# Mutations in a minibinder against FlhA

The target was the flagellar biosynthesis protein FlhA from Enterobacterales.

Target sequence: MQVMSLDPTLERLLTQAVAGGSENTSFEPGLADTLIRETAVAAGRQESLGLPAVLLVPGSLRLLLSRFLRRTIPQLKVLSHNEVPEARIIKVTSIIGGRT

Starting binder: GKVKFKNQEEYTKEAKKLLRKYSDVPINLYNNKDGTVILTAHYVKDGEPYLIVVRVKVDEEKGETAKDVLRKLLKKFRKALQ

Modelled complex:
């Protein structure tokens, strides 16, 4: 199983924002662009390798990120940490939001 | 629930105390509404990134503390690395 993941710091920050009950998706404009651009590039890379484009995220972010990203990246599948086999070492093909 | 972790920072602080061997590993903890606590670790091996996910269901009837739950998670994490 080979997945894309969020940068661990970004993952934590987004999870905290959702837990705060924020109904406005508090994506800064630059963050929103970065998420779309980097995920699209990573998804394309996965497909060129014959791999499904899977982004693995915390359960609290699954619906939000699926709705946000799939408008632009319809082939993307967003899975939560709850949906993967426990105690497995999962290869990460791209880390989204951690690049400069 | 009675035995709830309030936030990621509290969980991360306790995990850091218990994971001195892995001090440079980014670790996140998530508390699900069903009482499941998830530990994720971004582990690098031979320059390649990996993700390890372990889960524990909190036993509220036994009054488990944050420390008890973290110890169970860390045991599963260490086992996954072997």

Every structure and effect described here was predicted by computer rather than measured.

## P49E and R55T

In the starting design, the first reference, binder Pro49 paired backbones with target Val92. Binder Arg55 hydrogen-bonded to target Glu86 and the backbone of His81 and Val84. With both replaced, predicted binding was reduced. Glu49 kept its pairing, but Thr55 lost the arginine's bonds, probably for lack of reach.

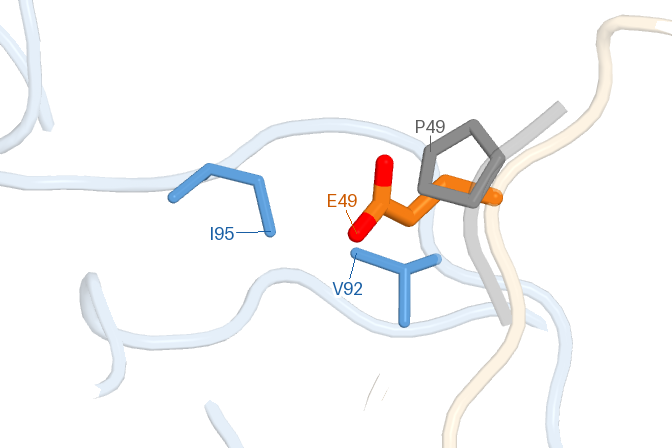
P49E beside target Val92 and Ile95, with the old side chain gray, the new one orange and target residues blue. In every panel, a dashed line is a polar contact in that particular model; the text follows the consensus of the predictions, so the two can differ.

## V53K and A80F

Binder Val53 lay against target His81 and Val84, and binder Ala80 against target Ala87. The mutant was a much poorer predicted binder. Lys53 retained both neighbors and Phe80 spanned target Ala87 to Ile89, but binder Tyr30, Leu51 and Ile52 lost contacts. A partly buried charge, the bulky ring or both may have disturbed the fit.

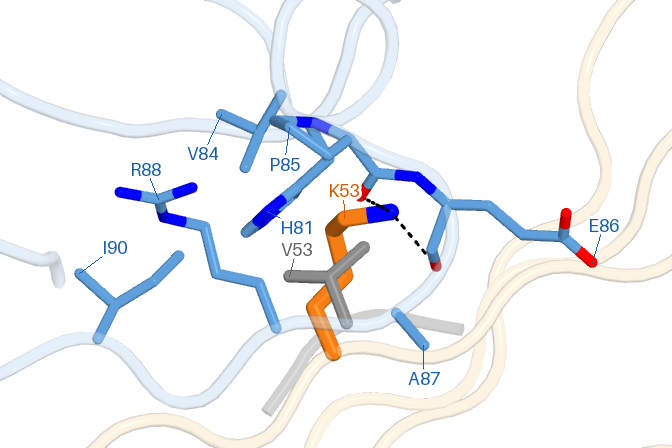
V53K with target His81, Val84, Pro85 and Arg88.

## E9S and E48K

Binder Glu9 had no stable target contact, and Glu48 only grazed target Lys91. The mutations were predicted to be harmless but brought no gain and were not kept. Lys48 sat near the like-charged target Lys91, a repulsion that water may have screened.

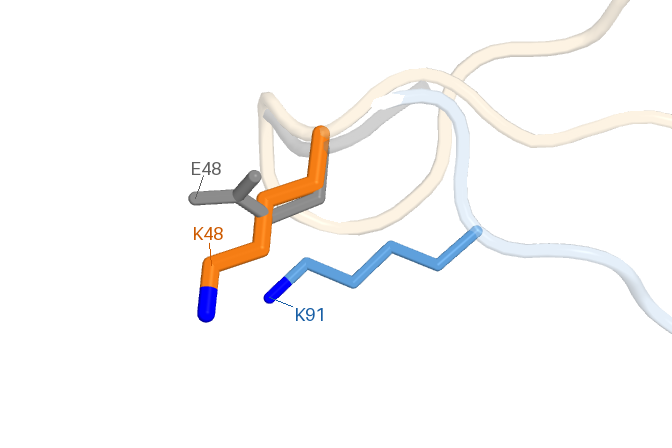
E48K near target Lys91.

## E48D and Y50S

Binder Glu48 skimmed target Lys91, while Tyr50 covered target Ile89, Ile90 and Lys91. Shortening both left predicted binding essentially unchanged, and the reference stood. Asp48 had no lasting contact and Ser50 only faint ones, suggesting that the ring contributed little.

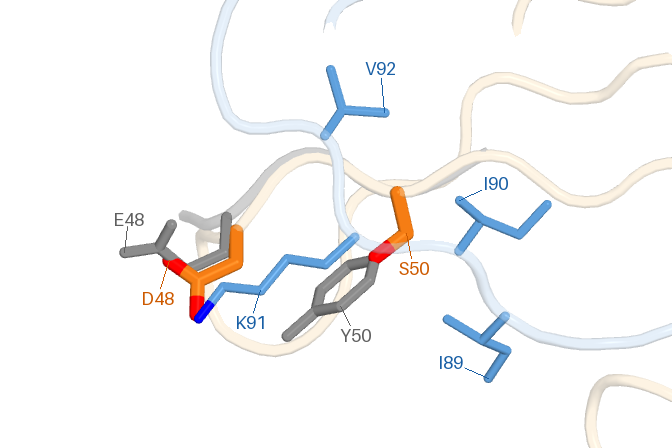
Y50S and E48D along target Ile89 to Val92.

## Y50E

Binder Tyr50, lying across target Ile89 to Lys91, was next replaced alone. The mutation was expected neither to help nor to hurt, and was set aside. Glu50 rested only on target Ile89, again implying that broad coverage here was dispensable.

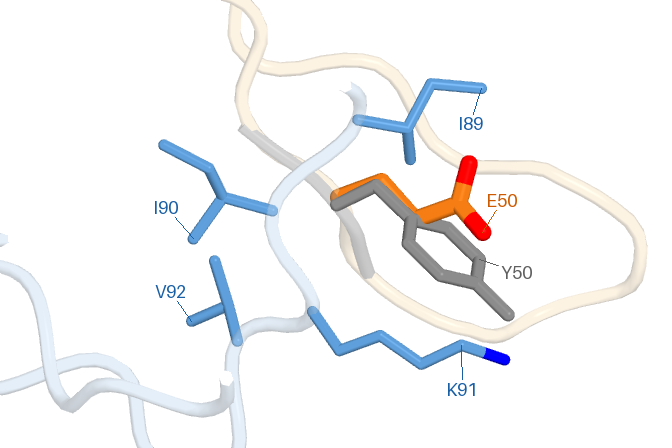
Y50E opposite target Ile89 to Val92.

## I38T and A80L

Binder Ile38 touched target His81, and binder Ala80 touched target Ala87. Predicted binding improved, and this mutant became the reference. Thr38 only brushed the target, whereas Leu80 extended over target Ala87, Arg88 and Ile89. Binder Val53 switched its backbone pairing from target Ala87 to Arg88, and binder Arg55 paired with target Glu86. Leucine's larger nonpolar surface plausibly helped seat this strand, although neither mutation was tested alone.

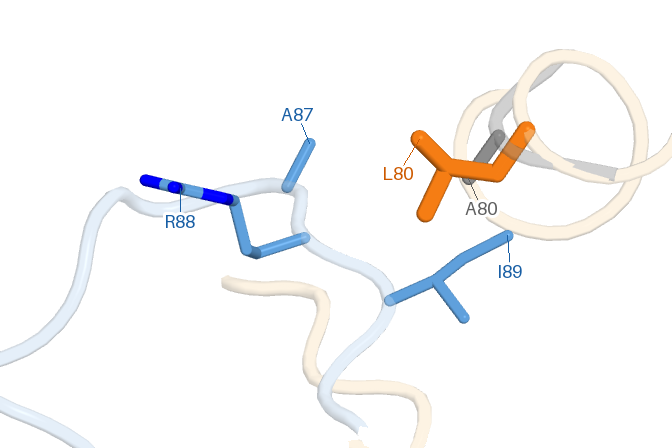
A80L with target Ala87, Arg88 and Ile89.

## E64D

Glu64 sat in a binder loop without a regular target partner. Predicted binding stayed about the same, as did the reference. Asp64 preserved the charge and likewise remained off the interface.

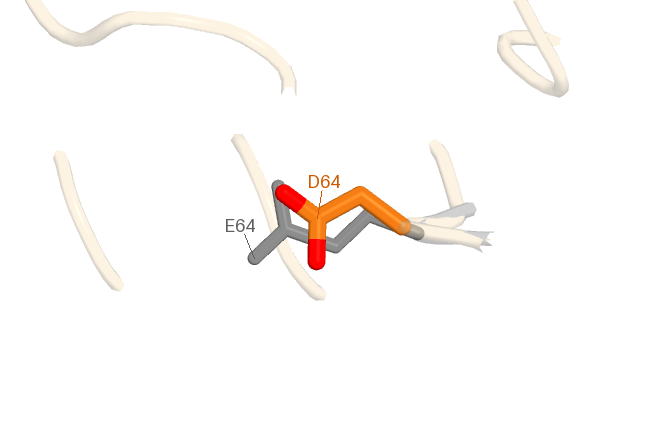
E64D, with no target residue close enough to draw.

## Q8Y and V54F

Binder Gln8 lightly touched target Gln16, and binder Val54 rested on target Ala87. Together the mutations were predicted to be very harmful. Tyr8 met target Arg12, and Phe54 still met target Ala87. These contacts did not explain the loss, though either ring might have been hard to accommodate.

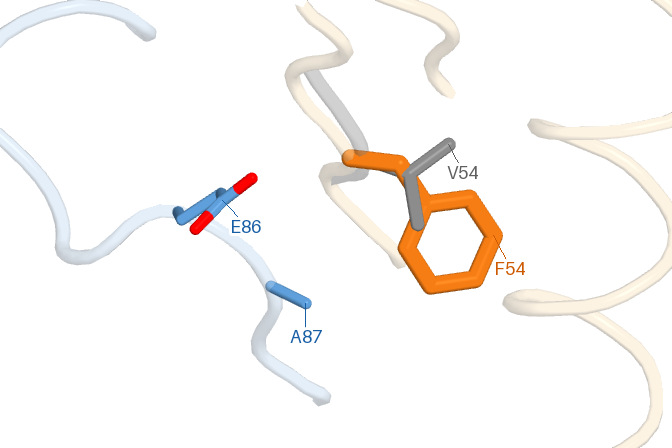
V54F beside target Glu86 and Ala87.

## N28M

Binder Asn28 hydrogen-bonded to target Glu11, Arg12 and the backbone of Pro8. The mutant was a comparable predicted binder and was not adopted. Met28 gave up those bonds and lay along target Arg12, while binder Glu9 bonded to target Gln16. The new contacts may have offset the loss, since exposed hydrogen bonds compete with water and often yield little.

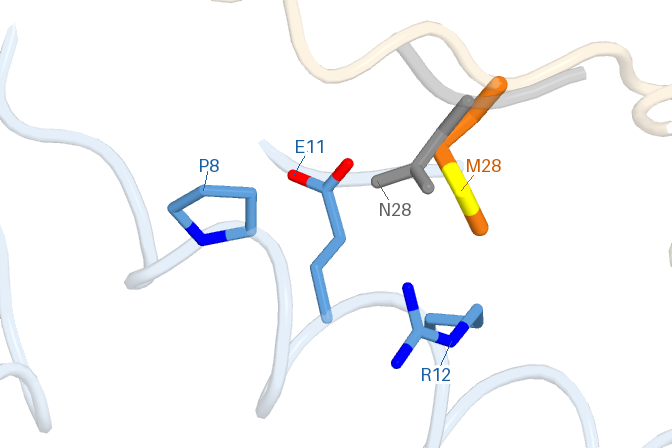
N28M among target Pro8, Glu11 and Arg12.

## F77L

Phe77, in the binder's second helix, made no persistent target contact. Predicted binding was stronger with leucine, which was carried forward. Leu77 also stayed off the target, but binder Asn32, Thr38 and Tyr43 gained contact with target Asn82, His81 and Ile89, respectively, as some other contacts lapsed. The benefit was probably indirect, through repacking within the binder.

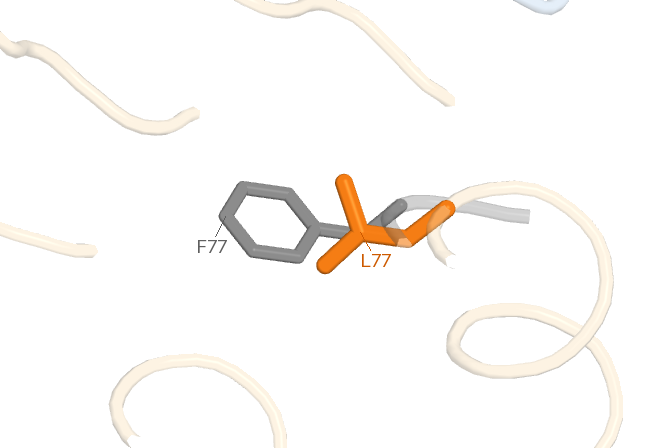
F77L, with no target residue near enough to show.

## L51E and L80Y

Binder Leu51 paired backbones with target Ile90, and binder Leu80 covered target Ala87 to Ile89. This combination was expected to hurt greatly. Glu51 bonded to target His81 but approached the like-charged target Glu11. Tyr80 bonded to the backbone of target Ala87 but left Arg88. Repulsion, ring bulk or both may have outweighed the added bonds.

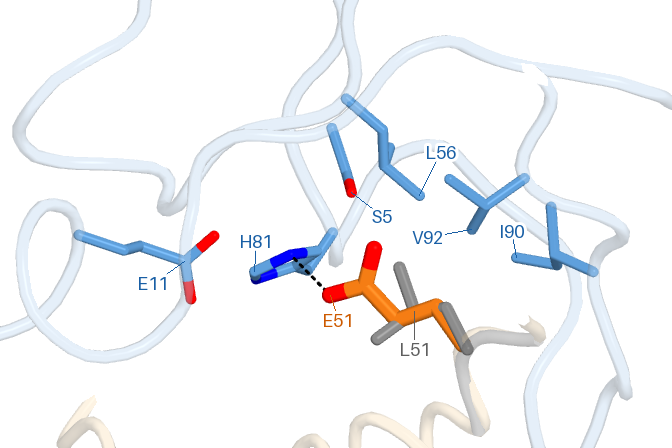
L51E with target Glu11, Leu56, His81 and Ile90.

## Y43I

Binder Tyr43 leaned on target Ile89. Its replacement was predicted to be neutral and was not retained. Ile43 had no steady partner, but binder Ile52 picked up target Ile89, perhaps compensating.

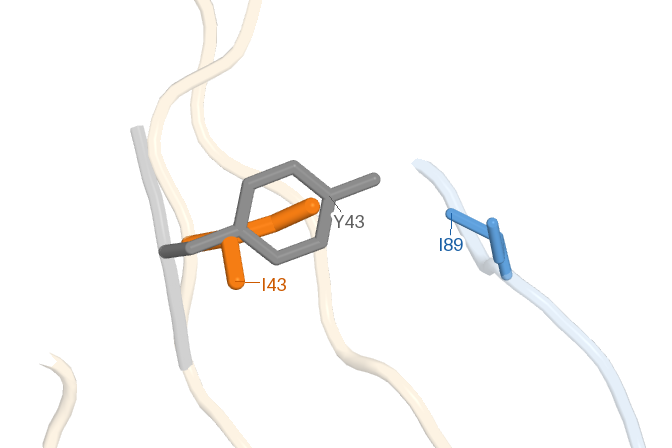
Y43I near target Ile89.

## Y50E revisited

In the current reference, binder Tyr50 touched target Ile89 and Lys91. Predicted binding was little changed by glutamate, so tyrosine stayed. Glu50 kept only the contact with target Ile89, consistent with a tolerant position.

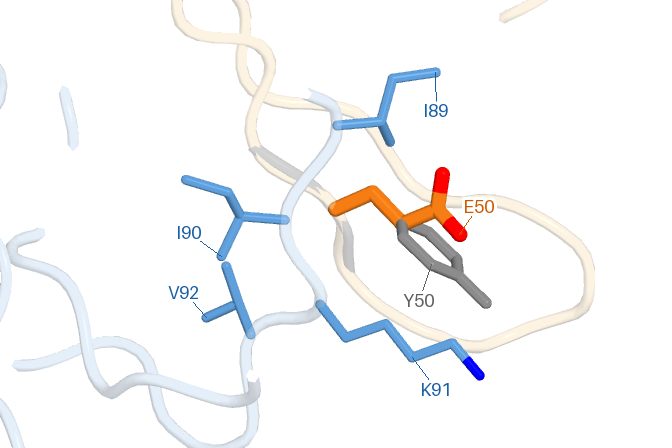
Y50E alongside target Ile89 to Val92.

## Q8E and P26N

Binder Gln8 grazed target Arg12, and binder Pro26 sat against target Pro8. The mutant was a better predicted binder and became the reference. Both new residues kept those contacts, leaving the gain without a clear explanation. Glu8 might have been weakly attracted to the target arginine, or Asn26 might have suited the binder's first strand better than proline, which lacks a backbone NH.

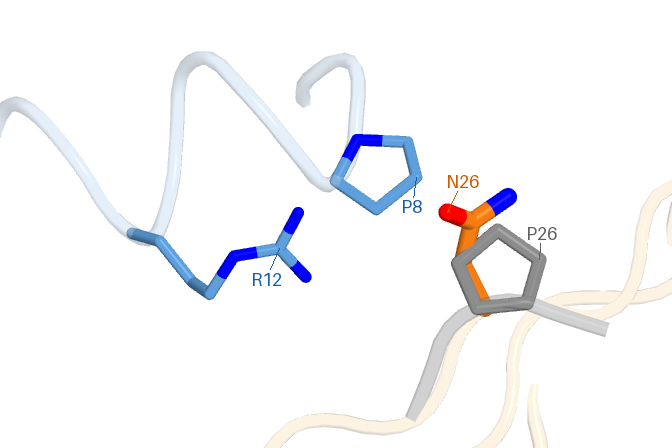
P26N with target Pro8 and Arg12.

## Y50M and L80F

Binder Tyr50 now touched target Lys91, while Leu80 still spanned target Ala87 to Ile89. Predicted binding was far weaker after these mutations. Met50 kept its contact, but Phe80 reached only target Ala87, and binder Val53 shifted its pairing back from target Arg88 to Ala87. Given the earlier tolerance at position 50, phenylalanine was the likelier cause, though it was not isolated.

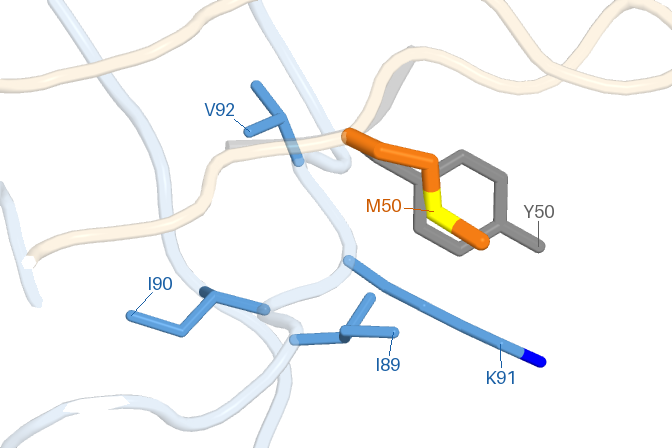
Y50M beside target Ile89 to Val92.

## T38I and L80I

Binder Thr38 skimmed target His81 and Asn82, and Leu80 lay over target Ala87 to Ile89. The pair of mutations was predicted to be harmful. Ile38 regained target His81, but Ile80 missed target Arg88, and the backbone pairings with target Glu86 and Arg88 disappeared. Isoleucine, branched nearer its backbone, may have fitted position 80 less well, but the reversion at 38 could also have mattered.

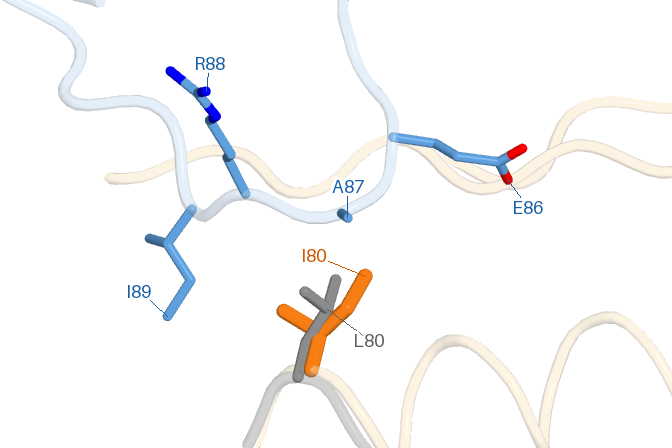
L80I with target Glu86 to Ile89.

## P49E

Binder Pro49 paired with target Val92 and also touched Ile95. Alone, this mutation left predicted binding about level and was not kept. Glu49 preserved those contacts, and binder Glu48 formed a salt bridge with target Lys91. This pointed to R55T as the likely liability in the first mutant, although the background differed.

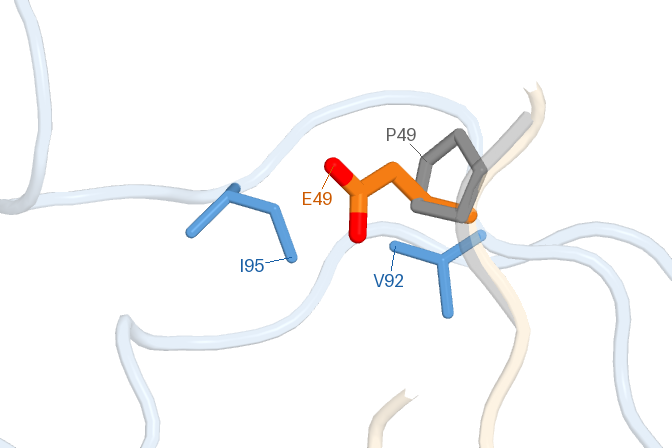
P49E next to target Val92 and Ile95.

## L51A

Binder Leu51 engaged target Ile90 through its backbone. Trimming it was predicted to be harmless, without displacing the reference. Ala51 held the same bond, suggesting that a large side chain was unnecessary.

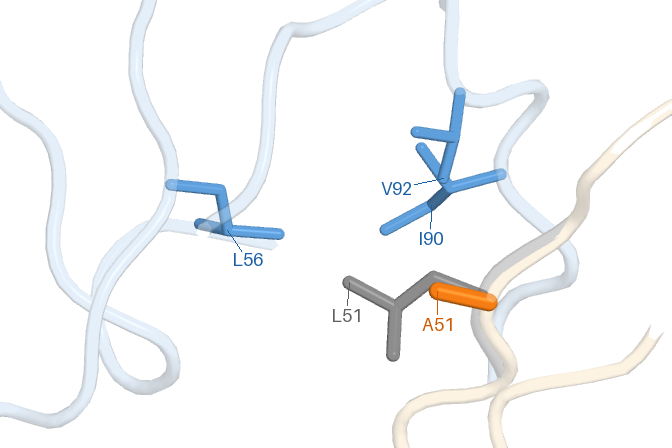
L51A with target Leu56, Ile90 and Val92.

## The final design

The best design carried Q8E, P26N, I38T, F77L and A80L. It was a far better predicted binder than the start, with a confidently modelled interface.

Final binder: GKVKFKNEEEYTKEAKKLLRKYSDVNINLYNNKDGTVTLTAHYVKDGEPYLIVVRVKVDEEKGETAKDVLRKLLKKLRKLLQ

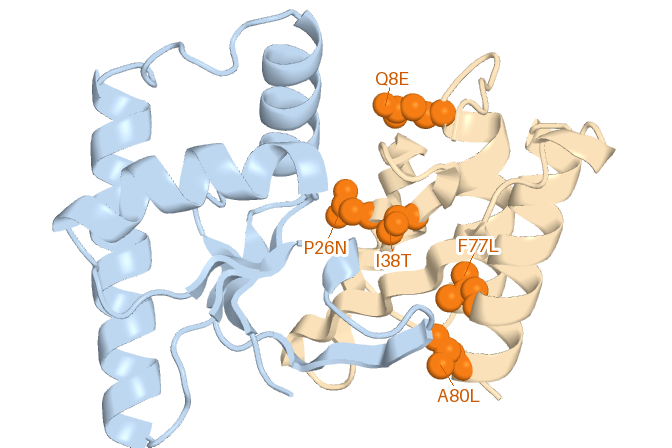
The final complex, with the target pale blue, the binder pale orange and the mutated side chains as orange spheres.

## What the predictions favored

The predictions favored a binder strand, residues 49 to 55, paired through its backbone with target Val92, Ile90, Arg88 and Glu86. The best designs kept compact valines at 53 and 54, and a long hydrogen-bond donor, Arg55, reaching the backbone of target His81 and Val84. They combined Leu80 over target Ala87 to Ile89 with a small, polar Thr38. Leucine was preferred to phenylalanine at binder position 77, and Glu8 and Asn26 were favored as a pair. Binder Tyr30, Asn32 and Lys76 made polar contacts with target Glu11, Asn82 and Glu86, respectively, but were never varied.

Binder positions 28, 43 and 48 to 50 tolerated substitution, and 51 accepted alanine. The features to avoid, each seen only in double mutants, were aromatic rings at 80, isoleucine at both 38 and 80, rings at both 8 and 54, lysine at 53, a short side chain at 55, and an acid at 51 near target Glu11.